# Shaping a nanobody against a SPOR domain

The starting design is a 123-residue nanobody (VHH) with no reliably predicted way of sitting on its target, a SPOR domain-containing protein from Pseudoalteromonas. The target sequence may cover just one domain of that protein.

Target sequence: MFALQVAAVTDKDRLSQSLNQIKASASSLFQGEFVANVETINMSGMTYYRLKLRAYQNQANAAADCDKLKQRKINCIVSHYTQQPLK

Starting design: EVQLVESGGGLVQAGGSLRLFCAASGFTFSSYAMAWLRQAPGKRREWVATILYDGKIYYADSVKDRFTISRDNAKNTVSLQMNSLKPEDTAIYFCARSDVSNDYKNLGWYDYWGQGTQVTVSS

The two are predicted to dock like this:
């Protein structure tokens, strides 16, 4: 499965703020509640937290939604799905 | 299969020049931002330069006016011309891909990386 990576931060407490900003900018694209998950990665001694939205079986469908987000000036990469709820 | 392969590294005297190359395959190269990053021994990987899909270019302050990033969409290559090299430029240099138009200093956005090429600048 695939997800939309829409943020990468080094301060985990900023993930909720990032999600709220995305909702404010793109609420019409994703009616209703949507799943938000986190990927934690280590890169050269730094920890990054990637905010990931939704779940897709088809990579092309995820890419299409990423393109819609990018049209609204929201960064987006199609990434693998991770099931780690934002909390 | 996305692949990024760096080349052109080597040993050079301070004040010298090197040109690094990154060969890309397995994706629509012209649609992605490409970057060079480097990791000195015992240091964190740091951003060096980014070239966006539309040709906009950004440099780290430490390399500005000495390094030139360029891309050739017909050959699927990114290059880094490094002039006036200093011992502090010694590092493994990595080519990386991202699909973002901003926040390009943030390593968390680069989804594929090359294996790296060693640059060593002797005094």
């Amino acid at each position: 499965m695939f997800a939309l990576q829409v943020a990468a931060v080094t301060d985990k407490d900023r993930l909720s703020q990032s999600l709220n900003q995305i909702k404010a900018s793109a609420s019409s694209l994703f009616q209703g509640e949507f799943v938000a998950n986190v990927e934690t990665i280590n890169m050269s001694g730094m920890t990054y937290y990637r905010l990931k939205l939704r779940a897709y079986q088809n990579q092309a469908n995820a890419a299409a939604d990423c393109d819609k987000l990018k049209q609204r000036k929201i960064n987006c990469i199609v990434s693998h799905y991770t099931q780690q709820p934002l909390k | 299969e996305v692949q990024l392969v760096e080349s052109g590294g080597g040993l050079v005297q301070a004040g010298g020049s090197l040109r690094l190359f990154c060969a890309a395959s397995g994706f629509t190269f012209s649609s992605y931002a490409m970057a060079w990053l480097r990791q000195a021994p015992g240091k964190r990987r740091e951003w060096v330069a980014t070239i966006l899909y539309d040709g906009k270019i950004y440099y780290a302050d430490s390399v500005k006016d000495r390094f030139t990033i360029s891309r050739d969409n017909a050959k699927n290559t990114v290059s880094l011309q490094m002039n006036s090299l200093k011992p502090e430029d010694t590092a493994i240099y990595f080519c990386a891909r991202s699909d973002v138009s901003n926040d390009y200093k943030n390593l968390g956005w680069y989804d594929y990386w090359g294996q790296g090429t060693q640059v060593t600048v002797s005094s």

All structures and binding outcomes here are computed predictions, untested by experiment. Residues are numbered sequentially along each chain, not by an antibody scheme. Changes are always to the binder, within its binding loops CDR1, CDR2 and CDR3. Each variant is built on the best design so far, and its changes carry forward only if it improves on that design.

## Variant 1

Is binding impaired by V100S+N102I+G108N+D111E?

Result: Yes, predicted binding is impaired.

All four changes lie in CDR3. Neither this variant nor the starting design has a dependable position on the target, so contacts cannot explain the decline.

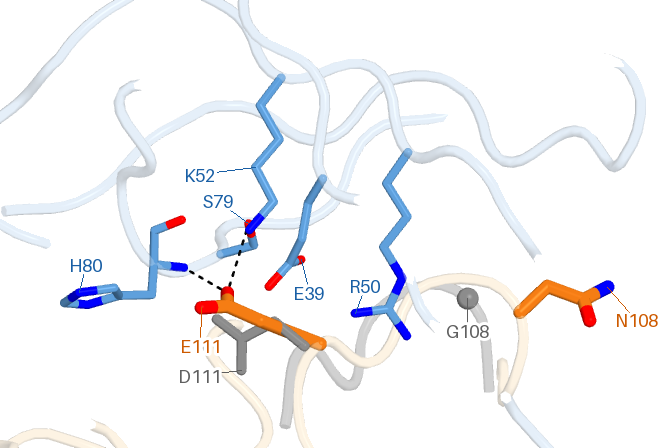
D111E and G108N near target R50, S79 and H80, with the earlier binder overlaid on the variant's pose, old side chains gray, new ones orange and target residues blue. Here and below, any dashes link polar atoms that lie close in one sampled model; the text follows the consensus of the predictions, so the two can differ.

## Variant 2

Is D99S+V100P better, worse or the same for binding?

Result: Far better, by prediction, and both changes carry forward.

The binder now settles into a defined position, with CDR3's P100 resting against target N75 and S99 grazing target I77. Proline may stiffen the loop, while serine removes a negative charge beside a hydrophobic side chain. Either could help, and this variant does not separate them.

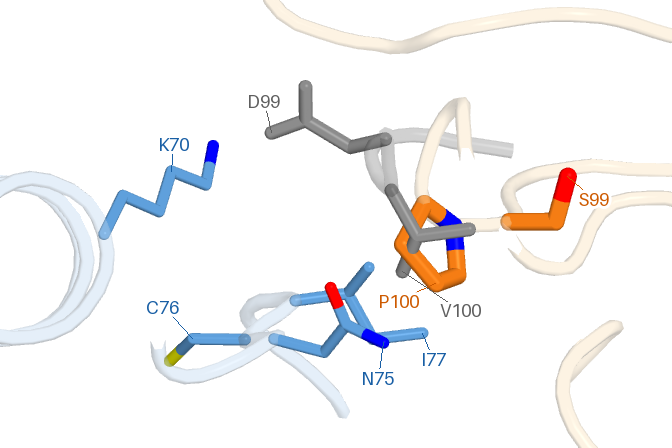
V100P and D99S beside target K70, N75, C76 and I77.

## Variant 3

Will D103S+G108W+Y110T+Y112G let the binder engage the target more strongly?

Result: No, it is expected to engage far less strongly.

Beforehand, the backbones of binder G108 and Y110 hydrogen-bond to target R50, while D103 brushes target N75 and Y112 brushes target H80. Afterwards, the binder cannot be placed reliably. Tryptophan may crowd a spot that suits glycine, though two aromatic rings are removed too.

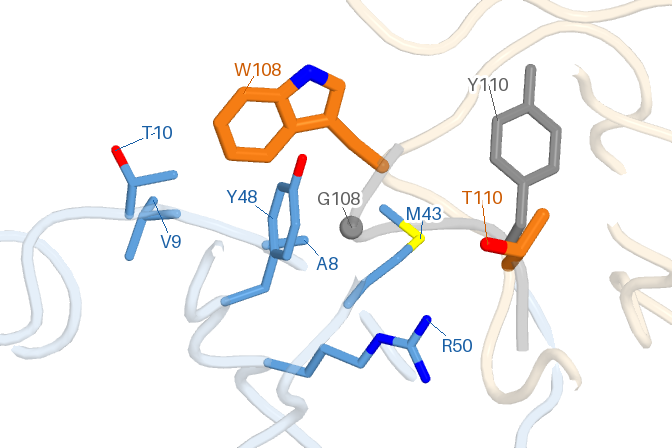
G108W and Y110T near target A8, M43, Y48 and R50.

## Variant 4

Does Y58N+Y104P impair binding?

Result: Yes, modelled binding is severely impaired.

Neither position 58 in CDR2 nor 104 in CDR3 touches the target consistently, before or after. Elsewhere, binder N102, W109 and D111 lose their hydrogen bonds to target N75, Q5 and S79, respectively, while binder S101 gains one to N75. The effect appears indirect, perhaps through a reshaped CDR3.

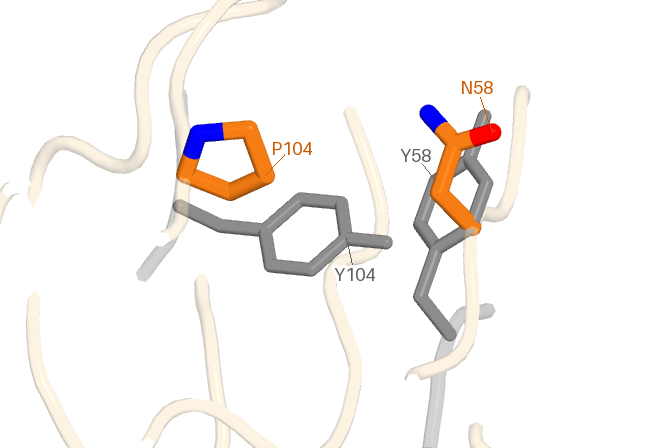
Y58N and Y104P, with no target residue close enough to draw.

## Variant 5

Is Y53Q+P100H+L107A+Y112H better than the best design so far, worse or the same?

Result: Much worse in predicted binding.

The variant has no trustworthy placement. Previously, binder P100 lay against target N75 and L107 against target M43, while Y53 and Y112 only skimmed target K70 and H80. Trimming leucine to alanine plausibly costs hydrophobic contact, and losing proline may loosen the loop.

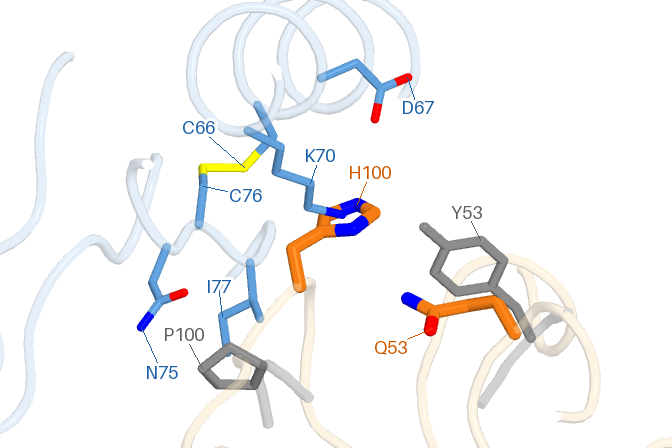
P100H and Y53Q overlaid on the earlier design's pose, near target K70, N75 and I77.

## Variant 6

Will Y53D+Y58N+N102S+Y104P give a stronger hold on the target?

Result: Yes, a far stronger hold is predicted, and all four changes carry forward.

The changed residues themselves touch little. D53 gives up tyrosine's faint contact with target K70, S102 only grazes target N75 where asparagine made a hydrogen bond, and N58 and P104 still have no lasting contact.

Other binder residues rearrange. S99 gains a hydrogen bond to target N75 as P100 stops packing there. Y32 loses its hydrogen bond to target Q59 and takes over from S98 in packing against target I77, and L107 gains contact with target Y48.

Since Y58N+Y104P alone is harmful, adding Y53D+N102S makes the difference. Perhaps shortening residue 102 frees target N75 to pair with S99, but neither added change is tested by itself.

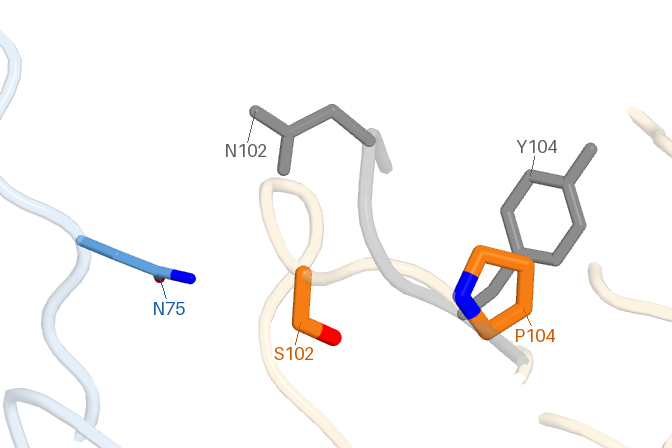
N102S and Y104P with target N75, the earlier binder overlaid on the variant's pose.

## Variant 7

Is binding weakened by S99T+S101T+W109F+Y112E?

Result: Yes, predicted binding is greatly weakened.

Binder W109 had spread across the target strand from Q5 to A8 and reached target N75 and I77, a surface phenylalanine may be too small to cover. The changes also affect S99 and S101 at target N75, and Y112, which packed against and hydrogen-bonded to target H80. No clear binding position remains.

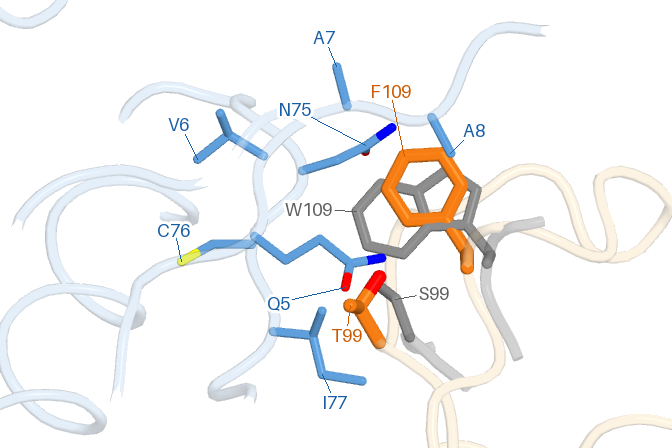
W109F and S99T beside target Q5 to A8, N75 and I77.

## Variant 8

Does R97Y+Y112Q make binding better, worse or no different?

Result: Far worse, as modelled.

Binder R97 had hydrogen-bonded to the backbone of target V78, whereas tyrosine only brushes target I77 and V78. Glutamine at 112 keeps neither the bond nor the packing with target H80. Both ends of CDR3 thus loosen from the same target strand, a likely reason for the drop.

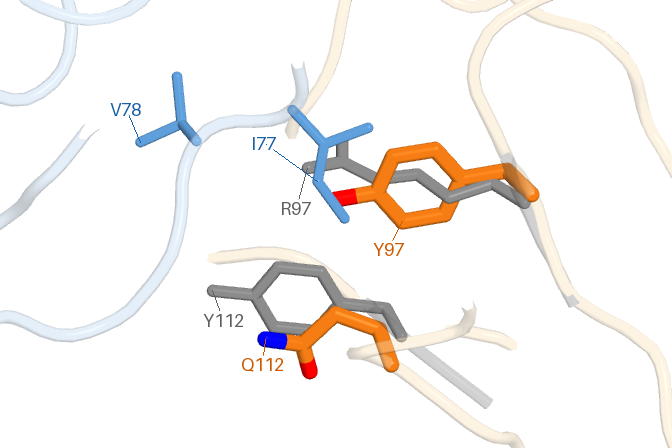
R97Y and Y112Q with target I77 and V78, the earlier binder overlaid on the variant's pose.

## Variant 9

Will S98W+G108E make the binder attach more strongly?

Result: No, the computed attachment is much weaker.

Binder S98 had lightly touched target I77, and G108 had bonded through its backbone to target R50. Glutamate might seem a natural partner for that arginine, yet the binder's position becomes uncertain. These two sites may lack room for larger side chains.

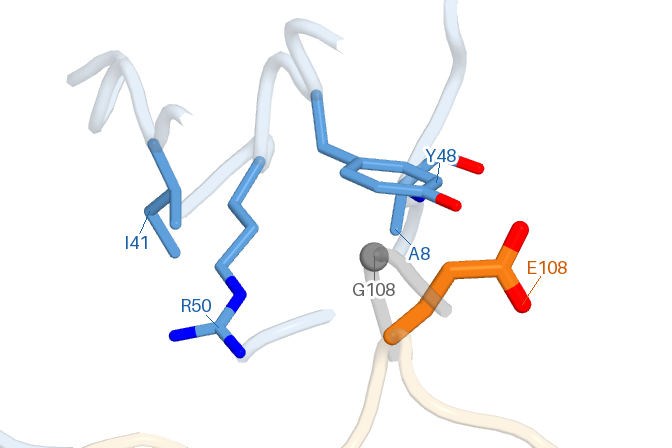
G108E near target A8, I41, Y48 and R50.

## Variant 10

Does binding suffer with R97S+L107G+G108L+Y112D?

Result: Yes, it is predicted to suffer badly.

These changes remove the side chains that met target V78, M43, Y48 and H80, and no dependable pose remains. A leucine at 108 apparently cannot make up for the one lost at 107 along with those other contacts.

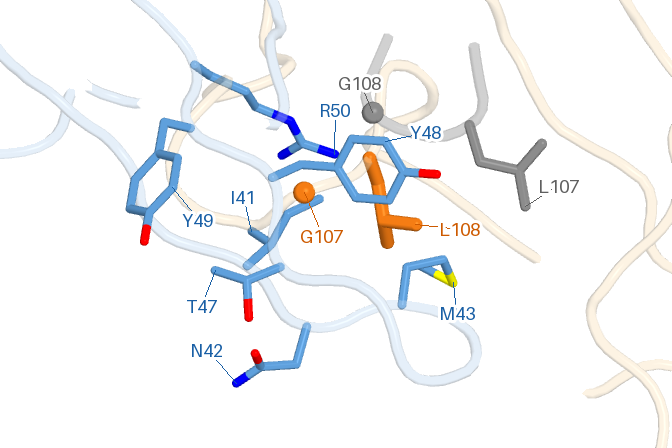
G108L and L107G overlaid on the earlier design's pose, near target M43, Y48 and R50.

## Variant 11

Is Y32N+S99D+L107F+W109L a better, worse or equal binder?

Result: A far worse one, by prediction.

In CDR1, Y32 had leaned on target I77 and hydrogen-bonded to the backbone of target V78. Shrinking both it and W109 probably strips cover from I77. The binder's partners for target N75 and M43, S99 and L107, change as well, so the loss of a defined pose has several possible causes.

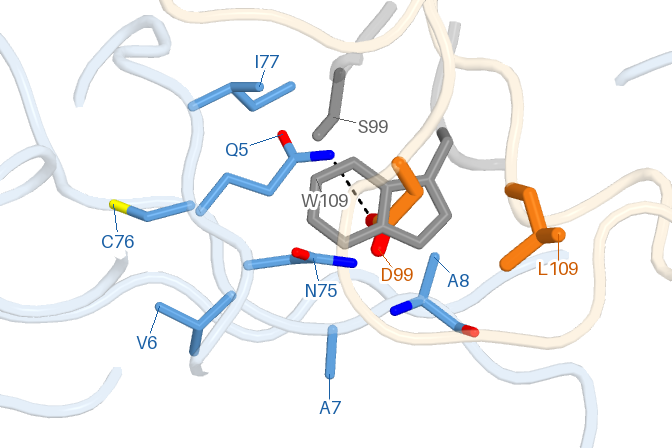
W109L and S99D beside target Q5 to A8, N75 and I77.

## Variant 12

Will S99D+S102N strengthen the interaction?

Result: No, the modelled interaction is far weaker.

Both changes restore starting residues. D99 trades serine's hydrogen bond to target N75 for a salt bridge with target K70 and packing against target I77, while N102 makes no steady contact. Farther along, binder Y112 loses its hold on target H80. The new charge pair seems not to repay what is lost.

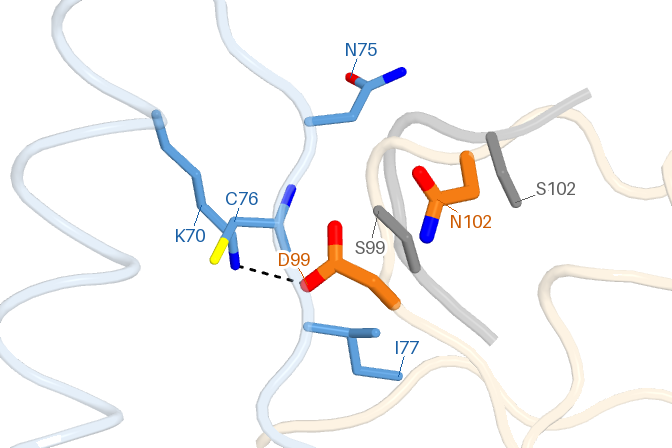
S99D and S102N with target K70, N75, C76 and I77.

## Variant 13

Is binding harmed by S101D+G108Q?

Result: Yes, expected binding falls sharply.

Binder S101 had only skimmed target N75, whereas G108 made a backbone bond to target R50. The variant lacks a reliable placement. Glycine allows backbone shapes that other residues resist, which may matter here, although the new charge at 101 could also contribute.

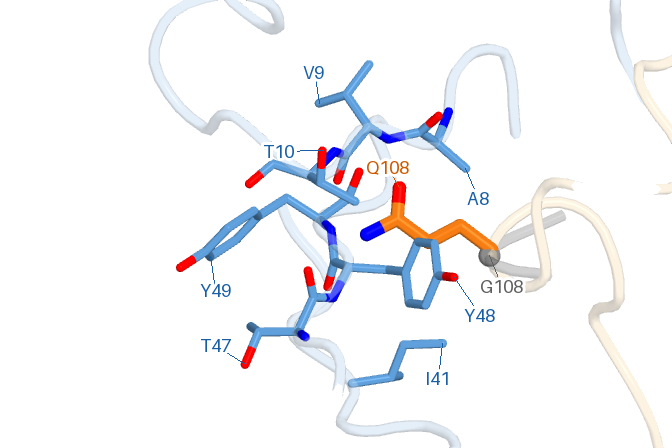
G108Q overlaid on the earlier design's pose, near target A8, I41 and Y48.

## Variant 14

How does Y32F+S99R+S101T+Y110G compare: better, worse or the same?

Result: Predicted binding is much worse.

No convincing pose emerges. Phenylalanine lacks the hydroxyl that likely linked Y32 to target V78, and arginine is far bulkier than the serine bonded to target N75. Binder Y110 met target R50 through its backbone, which glycine retains but may make too flexible.

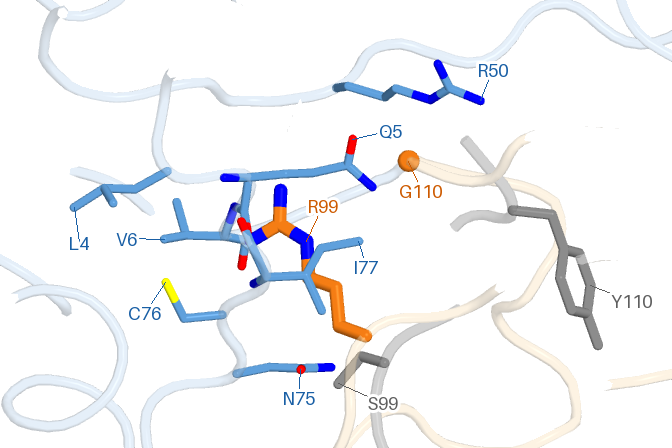
S99R and Y110G overlaid on the earlier design's pose, near target Q5, R50 and N75.

## Variant 15

Will S99D+P104K+N106D+W109F let the binder grip more tightly?

Result: No, the predicted grip is far looser.

Binder N106 had hydrogen-bonded to the backbone of target A8. If its amide is the donor, aspartate cannot substitute. P104 had no stable contact, but S99's bond and W109's broad packing are also at stake, and the binder no longer has a clear position.

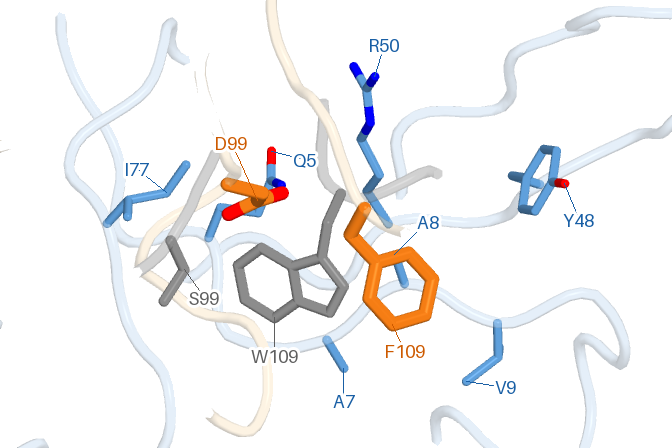
W109F and S99D overlaid on the earlier design's pose, near target Q5, A7, A8 and I77.

## Variant 16

Is binding impaired by W109I+D111I?

Result: Yes, heavily, according to the prediction.

Isoleucine is hydrophobic but lacks the flat face that tryptophan offered target Q5 to A8. Nor can its side chain replace the hydrogen bond from binder D111 to target S79. Either loss could explain why the pose becomes uncertain.

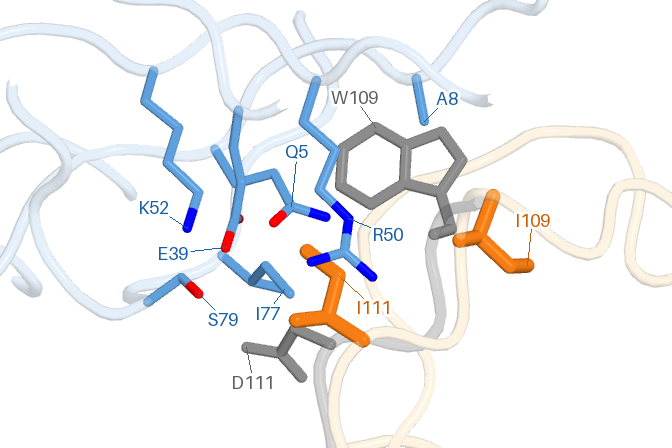
W109I and D111I overlaid on the earlier design's pose, near target Q5, R50, I77 and S79.

## Variant 17

Is Y32N+S102N+W109I+D111L better, worse or level with the best design so far?

Result: Far worse in computed binding.

Positions 109 and 111 again become aliphatic, and again the binder finds no settled position. Losing Y32's ring probably uncovers target I77 further. Restoring asparagine at 102, where serine grazed target N75, brings no rescue.

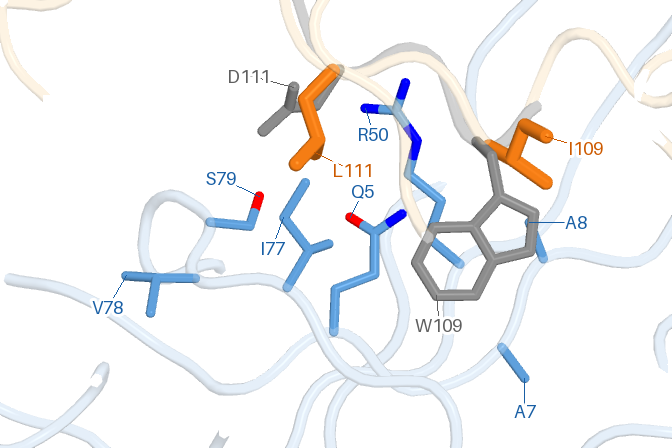
W109I and D111L near target Q5, A8, I77 and S79.

## Variant 18

Will I57T+S99D+P100V+S102N make engagement stronger?

Result: No, it is predicted to be much weaker.

Neither I57 in CDR2 nor P100 had a persistent contact, while S99 bonded to target N75 and S102 brushed it. Three changes restore starting residues, and like the start, this variant cannot be placed with confidence. Proline may support the loop's shape, though its role is not isolated.

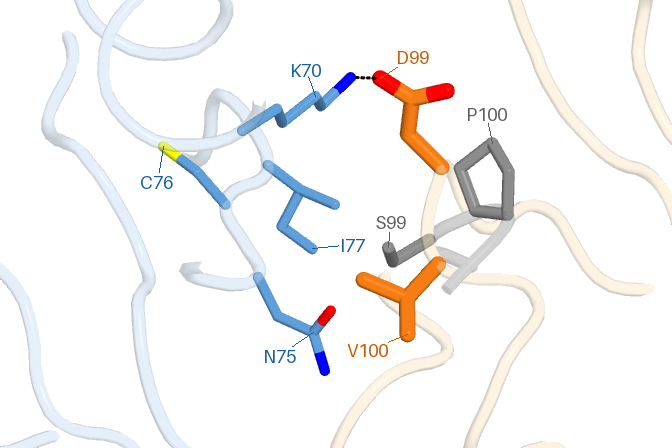
S99D and P100V beside target K70, N75, C76 and I77.

## Variant 19

Does N106L+Y112S weaken binding?

Result: Yes, modelled binding drops steeply.

Leucine cannot reproduce N106's hydrogen bond to the backbone of target A8. Serine keeps a hydroxyl but lacks the reach and ring that Y112 brought to target H80. Losing these separate attachments may be why no firm pose survives.

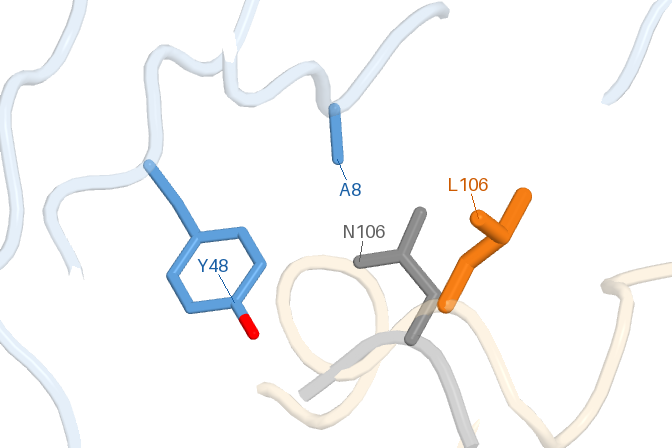
N106L beside target A8 and Y48.

## What this target wants from a binder

The best design overall is variant 6, which differs from the start by Y53D+Y58N+D99S+V100P+N102S+Y104P. It has a confidently modelled interface and far better predicted binding than the starting design.

Final design: EVQLVESGGGLVQAGGSLRLFCAASGFTFSSYAMAWLRQAPGKRREWVATILDDGKINYADSVKDRFTISRDNAKNTVSLQMNSLKPEDTAIYFCARSSPSSDPKNLGWYDYWGQGTQVTVSS

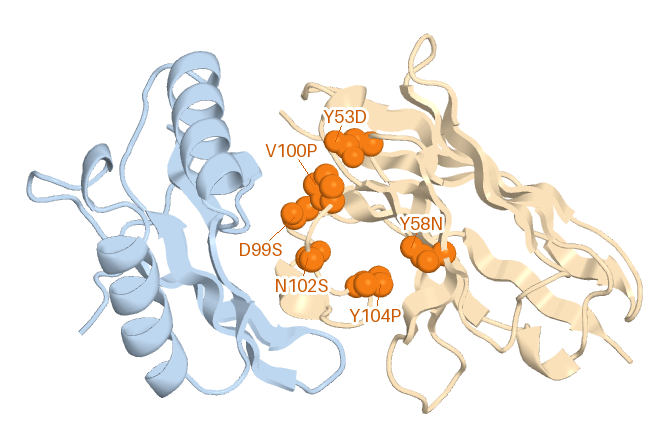
The final complex, with the target pale blue, the binder pale orange and side chains that differ from the start as orange spheres.

The predictions favor a CDR3 that lies against the target's strands, with backbone hydrogen bonds from binder G108 and Y110 to target R50 and from W109 to target Q5. They favor aromatic side chains around it: tryptophan at 109 across target Q5 to A8, N75 and I77, tyrosine at 32 on target I77, and tyrosine at 112 on target H80. Leucine at 107 covers target M43 and Y48. The binder's framework joins in, with W113 against target M43, R44 against target M46 and the backbone of R45 bonded to target S44.

The favored polar residues are arginine at 97 and asparagine at 106 for the target backbone at V78 and A8, a small neutral serine at 99 for target N75, and aspartate at 111 for target S79. Among the retained changes, only S99 makes a substantial direct contact, so the others may matter through loop shape, if they contribute individually at all.

The predictions disfavor variants that enlarge G108, shrink W109, replace Y112, put a charge at 99 or swap the polar partners for hydrophobic ones. Because every variant combines changes, these are patterns across designs, and the cost of each single change remains an inference.